Editing a nanobody against a Dyadobacter DUF4488 protein

The target is a DUF4488 domain-containing protein from Dyadobacter, and the sequence used may be just one domain of it. The site spans strands and loops, with several tyrosines among charged and polar residues.

Target sequence: MKAVILLTICCLMLACTHEEPRSEWKTFDFDIFTLQAPSKWKEFSAQGYDSVVGGVTDGKDTLYYDYGMYSYRFTSETSQTHIITETNRDGYPTKMVKPKKPGQGVIGIYYNLGNSLRLTLYGRSRDENIFVQMIESIKIK

Starting nanobody: QLQLVESGGGLVQAGGSMRLSCAASRNIDDYYMGWHRQAPGKQRELVAKIFGGEINYADSVKGRFTISRDNTKNTVYLQMNSLKVEDTAVYYCAAQDFLTFTSYWGQGTQVTVSS

This is the structural model for those sequences.
């Protein structure tokens, strides 16, 4: 094979492996908690009937939060459909759910904050890795 | 667009029972479904809500009211037992999209509890 063809293949291989610069992540502050998400994501507020609601979105995917006395606790997600993890984070009992098949159910975390208060974050996406990273970044104030 | 139509309201004596129904214009699987009420001169308040396998009640109605749903009929019910004069209100069926928080309301049904 001539050297010109090999150099062309190398340049194409380098171009194919050239990654876009990683998005910077930033901290979003929702009063009772913070989370980190890529800097291109935007926060929003929404009108809840019985809770404080909002989230972060990039226009394609959204991670929602619901803070109140009646926030969902993932009672419909089972070990047949989800990986379920119950533990303590930041001193609060938590339940994390992740579908066994990406995009086939909600991914999220529930916090029992005590005093009848709950914080639940959730979304649905085939690209679950970013959601896991955002959820793992949560800090309760 | 989701449309909600309540039925079953009216006049009842204290201690009595009444069942409200809320018919939805399409599938309700992905909605928080609930009942709210508004007494004269008061703010609208949550009475009960149901989503998936989870049910929540306001403290003032626990043990007296039962929310249920029939997804095959796209209908939500509120069974109200041991009614008190304080339960007098307009009762609204409500739906909220689980993922977008978009809200839909029925036009309301009057419940009047006389002593």
């Amino acid at each position: 094979m001539k050297a010109v063809i090999l150099l062309t293949i190398c340049c194409l291989m380098l171009a194919c492996t050239h990654e876009e610069p990683r998005s910077e992540w930033k901290t979003f502050d929702f009063d009772i908690f913070t989370l980190q998400a890529p800097s291109k994501w935007k926060e929003f507020s929404a009108q809840g009937y019985d809770s404080v609601v909002g989230g972060v979105t990039d226009g394609k995917d959204t991670l929602y939060y619901d803070y109140g006395m009646y926030s969902y606790r993932f009672t419909s997600e089972t070990s047949q459909t989800h990986i379920i993890t119950e533990t303590n984070r930041d001193g609060y009992p938590t339940k994390m759910v992740k579908p066994k098949k990406p995009g086939q159910g909600v991914i999220g975390i529930y916090y029992n904050l005590g005093n009848s208060l709950r914080l639940t974050l959730y979304g649905r996406s085939r690209d679950e890795n970013i959601f896991v990273q955002m959820i793992e970044s949560i800090k309760i104030k | 667009q989701l449309q909600l139509v309540e039925s079953g309201g009216g006049l009842v004596q204290a201690g009595g029972s009444m069942r409200l129904s809320c018919a939805a214009s399409r599938n309700i699987d992905d909605y928080y479904m609930g009942w709210h009420r508004q007494a004269p001169g008061k703010q609208r308040e949550l009475v009960a809500k149901i989503f998936g396998g989870e049910i929540n009640y306001a403290d003032s109605v626990k043990g007296r009211f039962t929310i249920s749903r029939d997804n095959t009929k796209n209908t939500v019910y509120l069974q109200m037992n041991s009614l008190k004069v304080e339960d007098t209100a307009v009762y609204y069926c409500a739906a909220q999209d689980f993922l977008t928080f978009t809200s839909y309301w029925g036009q309301g049904t009057q419940v009047t509890v006389s002593s």

All structures and binding effects here come from a prediction model, and none is measured at the bench. Residues are numbered sequentially along each chain, not by an antibody scheme. Each step edits the current lead, the best design so far.

Step 1 makes Gln96→Phe and Thr100→Ser in the binder's CDR3. Gln96 lies against target Tyr49 and hydrogen bonds to the backbone of target Gln47, while Thr100 grazes target Tyr64. Predicted affinity falls sharply. The model cannot place the variant reliably. Phenylalanine cannot make glutamine's hydrogen bond, though this step alone does not separate the edits.

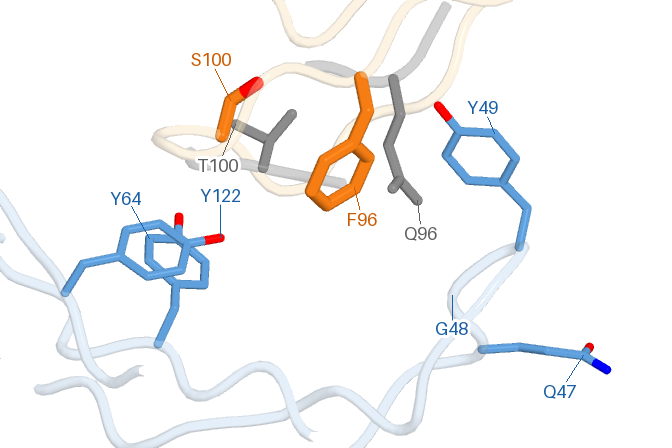
Gln96→Phe and Thr100→Ser near target Gln47, Tyr49 and Tyr64, with old side chains gray, new ones orange and target residues blue. Here and below, any dashes link polar atoms that lie close in one sampled model; only those that persist from model to model count as bonds in the text.

Step 2 is Phe98→Asn in CDR3. The phenylalanine rests on target Tyr72, Val106 and Tyr122, and its backbone hydrogen bonds to Tyr122. The variant is predicted to bind far worse. No dependable pose emerges, probably because a small polar amide cannot replace a ring on this largely hydrophobic patch.

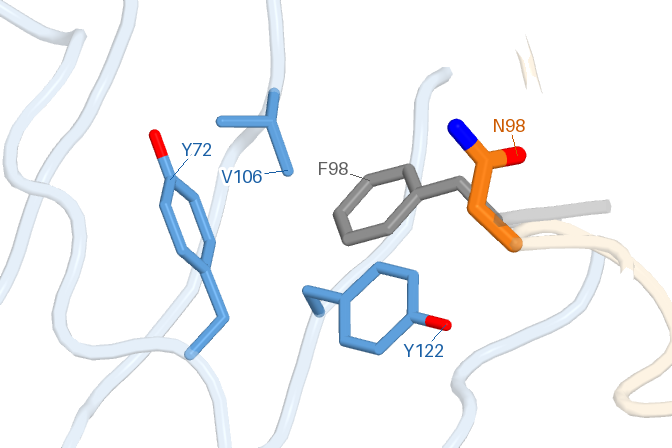
Phe98→Asn with target Tyr72, Val106 and Tyr122.

Step 3 tries Ala58→Val in CDR2, where the alanine only brushes target Tyr70. The edit is predicted to be neutral and is not kept. Valine makes the same glancing contact, so its extra carbons seem to find little to cover.

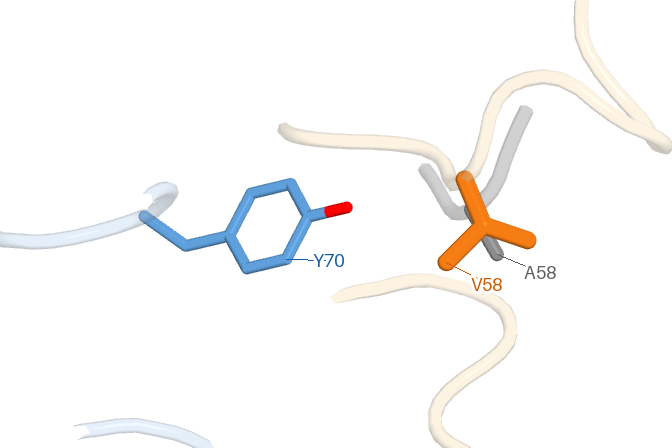
Ala58→Val beside target Tyr70.

Step 4 makes Glu54→Gln in CDR2. The glutamate lies along target Tyr72, Arg73 and Thr75, hydrogen bonds to the Arg73 backbone, and forms salt bridges with target Arg73 and Arg118. This edit is predicted to diminish binding, and the pose becomes uncertain. Glutamine keeps the shape but drops the charge, which suggests that pairing with the arginines matters.

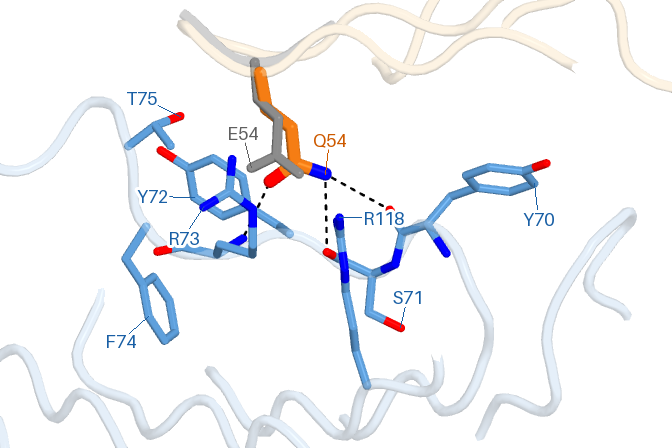
Glu54→Gln with target Tyr72, Arg73, Thr75 and Arg118.

Step 5 is Gln96→Asn, at the binder residue that meets target Tyr49 and the Gln47 backbone. By the model, the variant is much less likely to bind, and it has no trustworthy placement. The amide survives on a chain one carbon shorter, so reach appears important here.

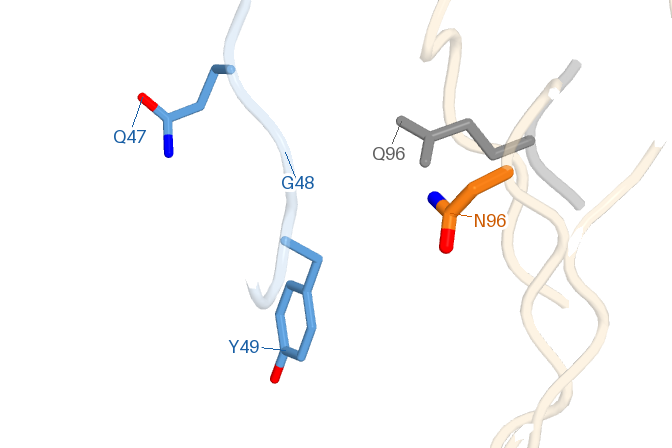
Gln96→Asn with target Gln47, Gly48 and Tyr49.

Step 6 combines Tyr57→Phe in CDR2 with Ser103→Asp in CDR3. The old residues make only faint contact with target Tyr70 and Tyr49, respectively. The pair is predicted to be strongly deleterious. There is no reliable pose, and such light contacts do not explain the loss. One edit removes a hydroxyl and the other adds a charge, and this step cannot tell their effects apart.

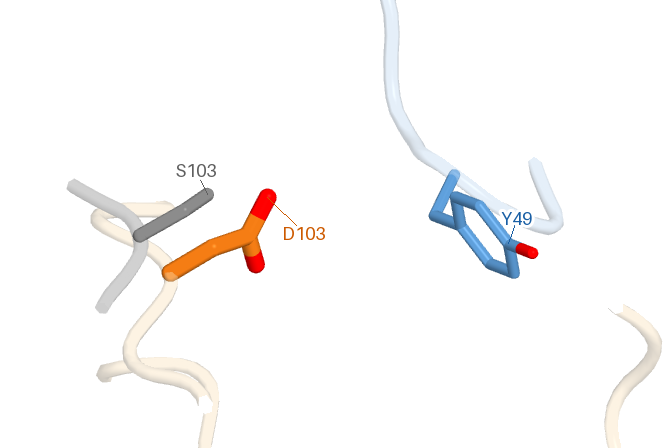
Ser103→Asp beside target Tyr49.

Step 7 makes Thr100→Ser alone, where the binder's threonine skims target Tyr64. Predicted affinity rises, and this variant replaces the starting design as the current lead. Serine touches Tyr64 just as lightly, so the contacts offer no explanation, although losing a methyl group may ease the loop's conformation. The result points to Gln96→Phe as the likely problem in step 1.

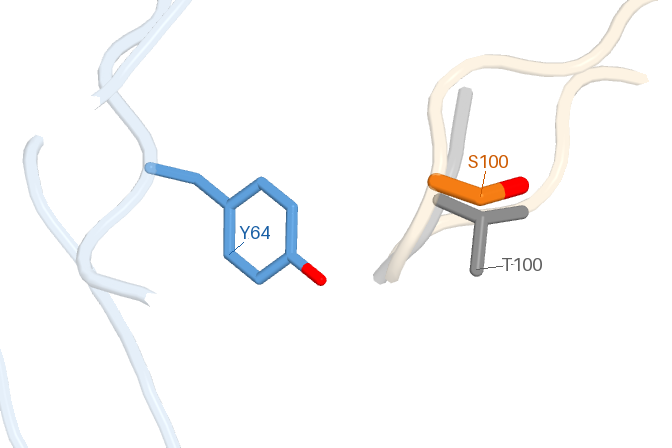
Thr100→Ser beside target Tyr64.

Step 8 edits the same position, Ser100→Tyr, replacing the serine at the fringe of target Tyr64. The variant is predicted to bind much worse than the current lead, and the model settles on no clear arrangement. With serine ahead of threonine and tyrosine far behind, the position seems to have little room for bulk.

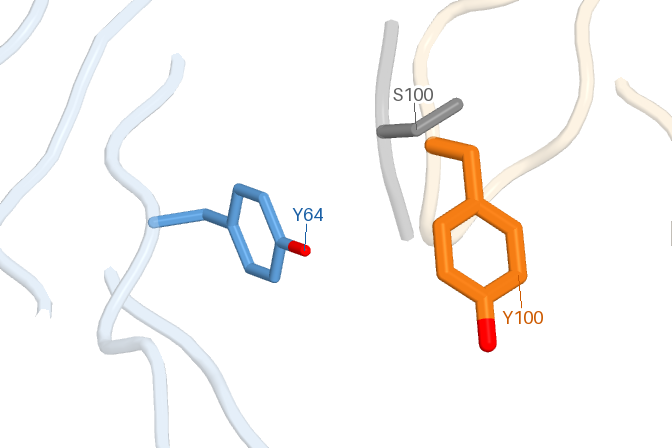
Ser100→Tyr beside target Tyr64.

Step 9 tries Asn56→Phe in CDR2. The asparagine sits against target Tyr70 and hydrogen bonds to target Arg118. Predicted affinity falls steeply, leaving no credible pose. A phenyl ring cannot replace the amide's bond to the arginine and may also crowd the site.

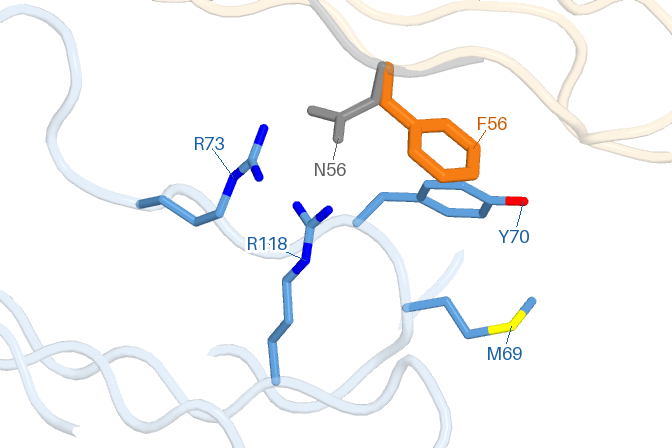
Asn56→Phe, overlaid on the current lead's pose, with target Tyr70, Arg73 and Arg118.

Step 10 is Lys49→Leu in CDR2. The lysine contacts target Asp50 and Tyr70, forming a salt bridge with the former and a hydrogen bond to the backbone of the latter. The edit is predicted to diminish binding greatly, and the variant cannot be positioned with confidence. Leucine offers hydrocarbon but no charged amine, so the lost polar interactions are the likely cause.

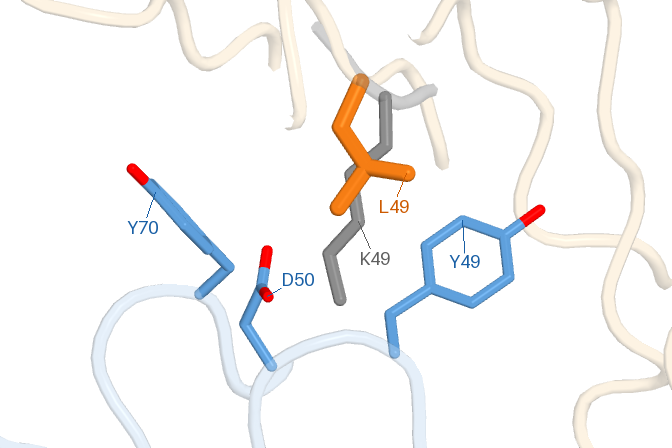
Lys49→Leu with target Tyr49, Asp50 and Tyr70.

Step 11 makes Gly53→Thr in CDR2, where the glycine backbone hydrogen bonds to target Ser76. The edit is predicted to boost binding and joins Ser100 in the current lead. Threonine keeps that bond and adds hydrogen bonds to the backbones and side chains of target Thr75 and Ser76. Elsewhere, the backbones of binder Tyr32 and Glu54 gain bonds to target Tyr49 and Thr75, respectively. A short side chain with a hydroxyl plausibly suits this polar loop because it can both donate and accept hydrogen bonds.

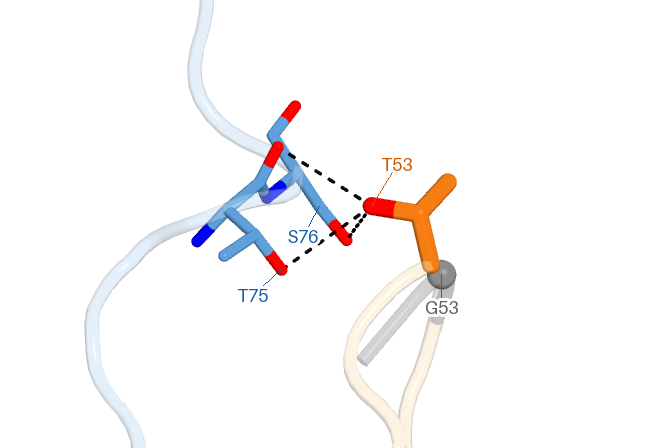
Gly53→Thr with target Thr75 and Ser76.

Step 12 applies Ser103→Asp by itself, at the binder serine that just reaches target Tyr49. The model rates the variant far less likely to bind. Aspartate presses more closely on that tyrosine, but binder Tyr32 loses its backbone bond to it. Binder Lys49 also loses its packing against target Asp50 and its bond to the target Tyr70 backbone. A carboxylate against an aromatic ring may be costly enough to shift the interface, and could also account for step 6.

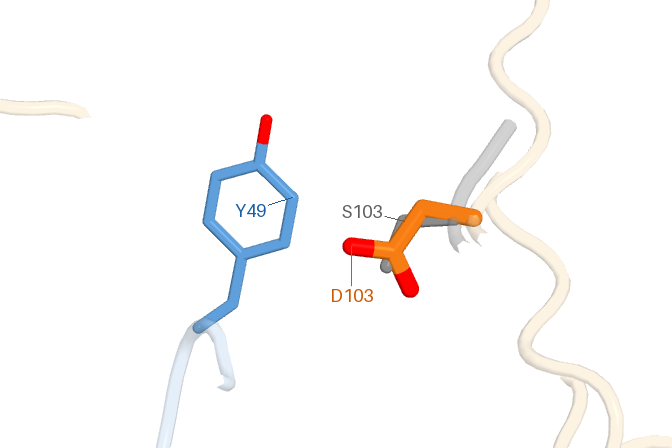
Ser103→Asp with target Tyr49.

Step 13 pairs Tyr32→Phe in CDR1 with Tyr57→Leu in CDR2. Tyr32 leans on target Tyr72 and bonds through its backbone to target Tyr49, while Tyr57 hardly meets target Tyr70. Together the edits are predicted to be beneficial, and both enter the current lead. The new residues keep the old contacts. Binder Glu54 gains hydrogen bonds to the backbones of target Phe74 and Thr75, while binder Phe101 loses contact with target Gly54. CDR2 may settle better against the target loop, but neither edit can be credited alone.

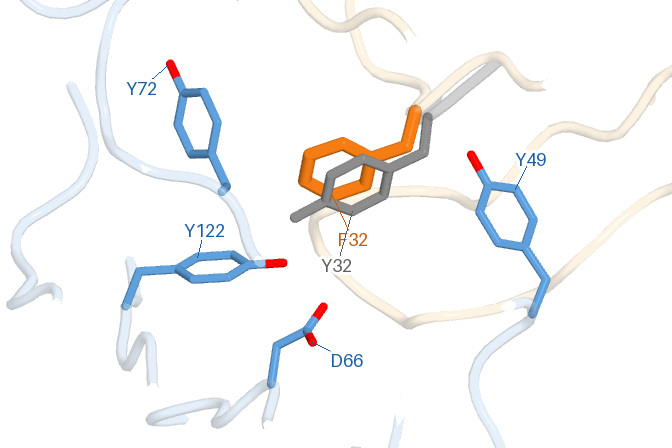
Tyr32→Phe with target Tyr49, Asp66, Tyr72 and Tyr122.

Step 14 tries Gln96→Lys. In the current lead, the glutamine rests on target Tyr49 and hydrogen bonds to its backbone. The variant is predicted to bind worse. Lysine forms a salt bridge with target Asp66 instead, and binder Leu99 picks up target Arg124. However, target Tyr49 loses its bond to the binder's Phe32 backbone and its packing with binder His36 and Lys49. The new charge pair apparently does not repay the loosened hold on that tyrosine.

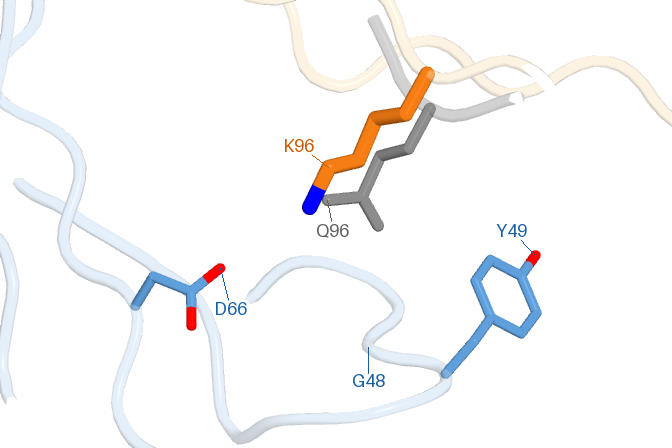
Gln96→Lys with target Gly48, Tyr49 and Asp66.

Step 15 makes Phe32→Asp and Glu54→Tyr. Binder Phe32 contacts target Tyr72 and, through its backbone, Tyr49. Binder Glu54 lies along the target loop from Tyr72 to Thr75, hydrogen bonding to it and pairing with Arg73 and Arg118. Predicted affinity falls a long way, and no convincing complex is modelled. Losing either the aromatic packing or the carboxylate's network could be responsible.

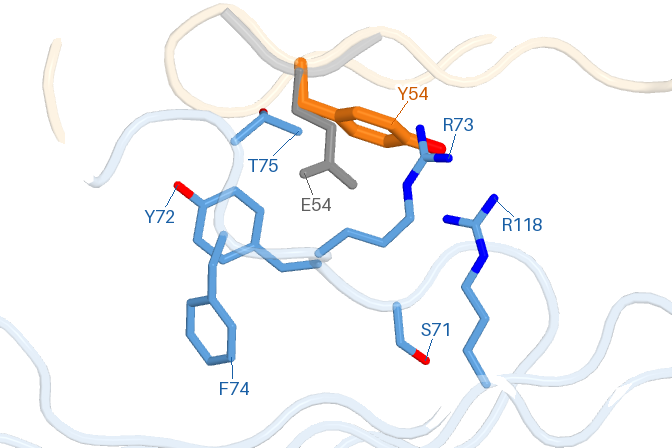
Glu54→Tyr, overlaid on the current lead's pose, with target Tyr72, Arg73, Thr75 and Arg118.

Step 16 is Leu57→Arg, where the binder's leucine lightly touches target Tyr70. Predicted affinity is essentially unchanged, so leucine stays. Arginine remains just as peripheral, while binder Phe101 gains contact with target Tyr65 and binder Glu54 loses its bond to the target Phe74 backbone. The position probably tolerates both residues because it lies at the interface's edge.

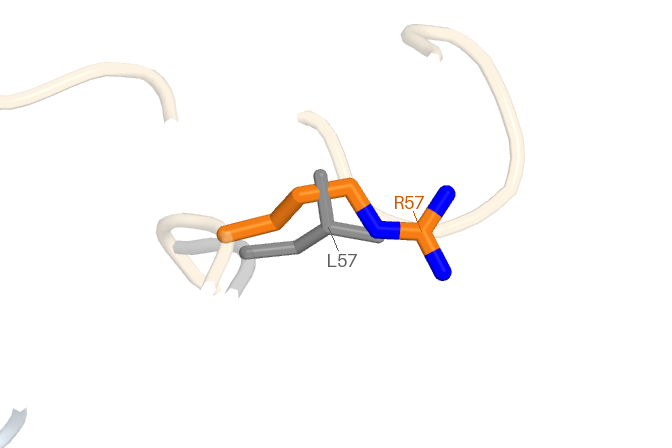
Leu57→Arg, with no target residue near enough to draw.

The best design overall is the lead from step 13, carrying Tyr32→Phe, Gly53→Thr, Tyr57→Leu and Thr100→Ser. It is predicted to bind far better than the starting nanobody, and its interface is modelled with confidence.

Final sequence: QLQLVESGGGLVQAGGSMRLSCAASRNIDDYFMGWHRQAPGKQRELVAKIFGTEINLADSVKGRFTISRDNTKNTVYLQMNSLKVEDTAVYYCAAQDFLSFTSYWGQGTQVTVSS

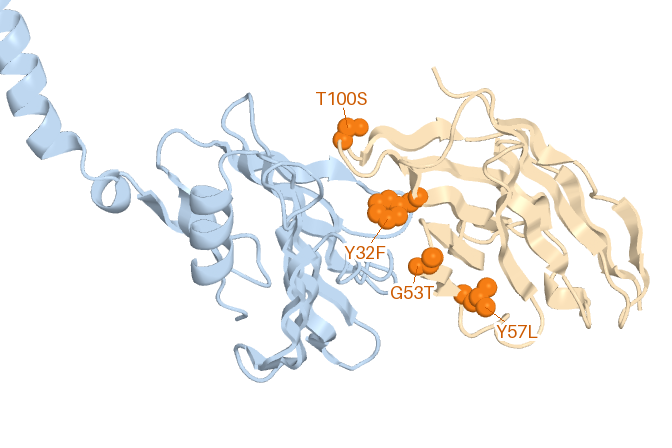
The whole final complex, with the target pale blue, the binder pale orange and side chains that differ from the start as orange spheres.

The predictions favor a binder that surrounds target Tyr49 and covers the nearby aromatic surface. Binder Gln96 is preferred to a shorter amide or a lysine, and is joined around that tyrosine by His36, Lys49, Ala94, Trp105 and the Phe32 backbone. Binder Phe98 supplies a ring for target Val106 and Tyr122 that asparagine cannot replace. Binder Phe32 and Phe51 cover target Tyr72, and Phe101 covers target Val53, Tyr64 and Tyr122, although positions 51 and 101 go untested.

In CDR2, the predictions favor matched polar chemistry: positive Lys49 for target Asp50, negative Glu54 for target Arg73 and Arg118, the Asn56 amide for Arg118, and the Thr53 hydroxyl for the target loop at Thr75 and Ser76. Binder positions 57 and 58 allow some variety, while position 100 does best with a small serine. By the model, the edits to avoid are those that remove these charges or hydrogen bonds, add bulk at 100, put an acid at 103, or trade the hold on target Tyr49 for a new salt bridge.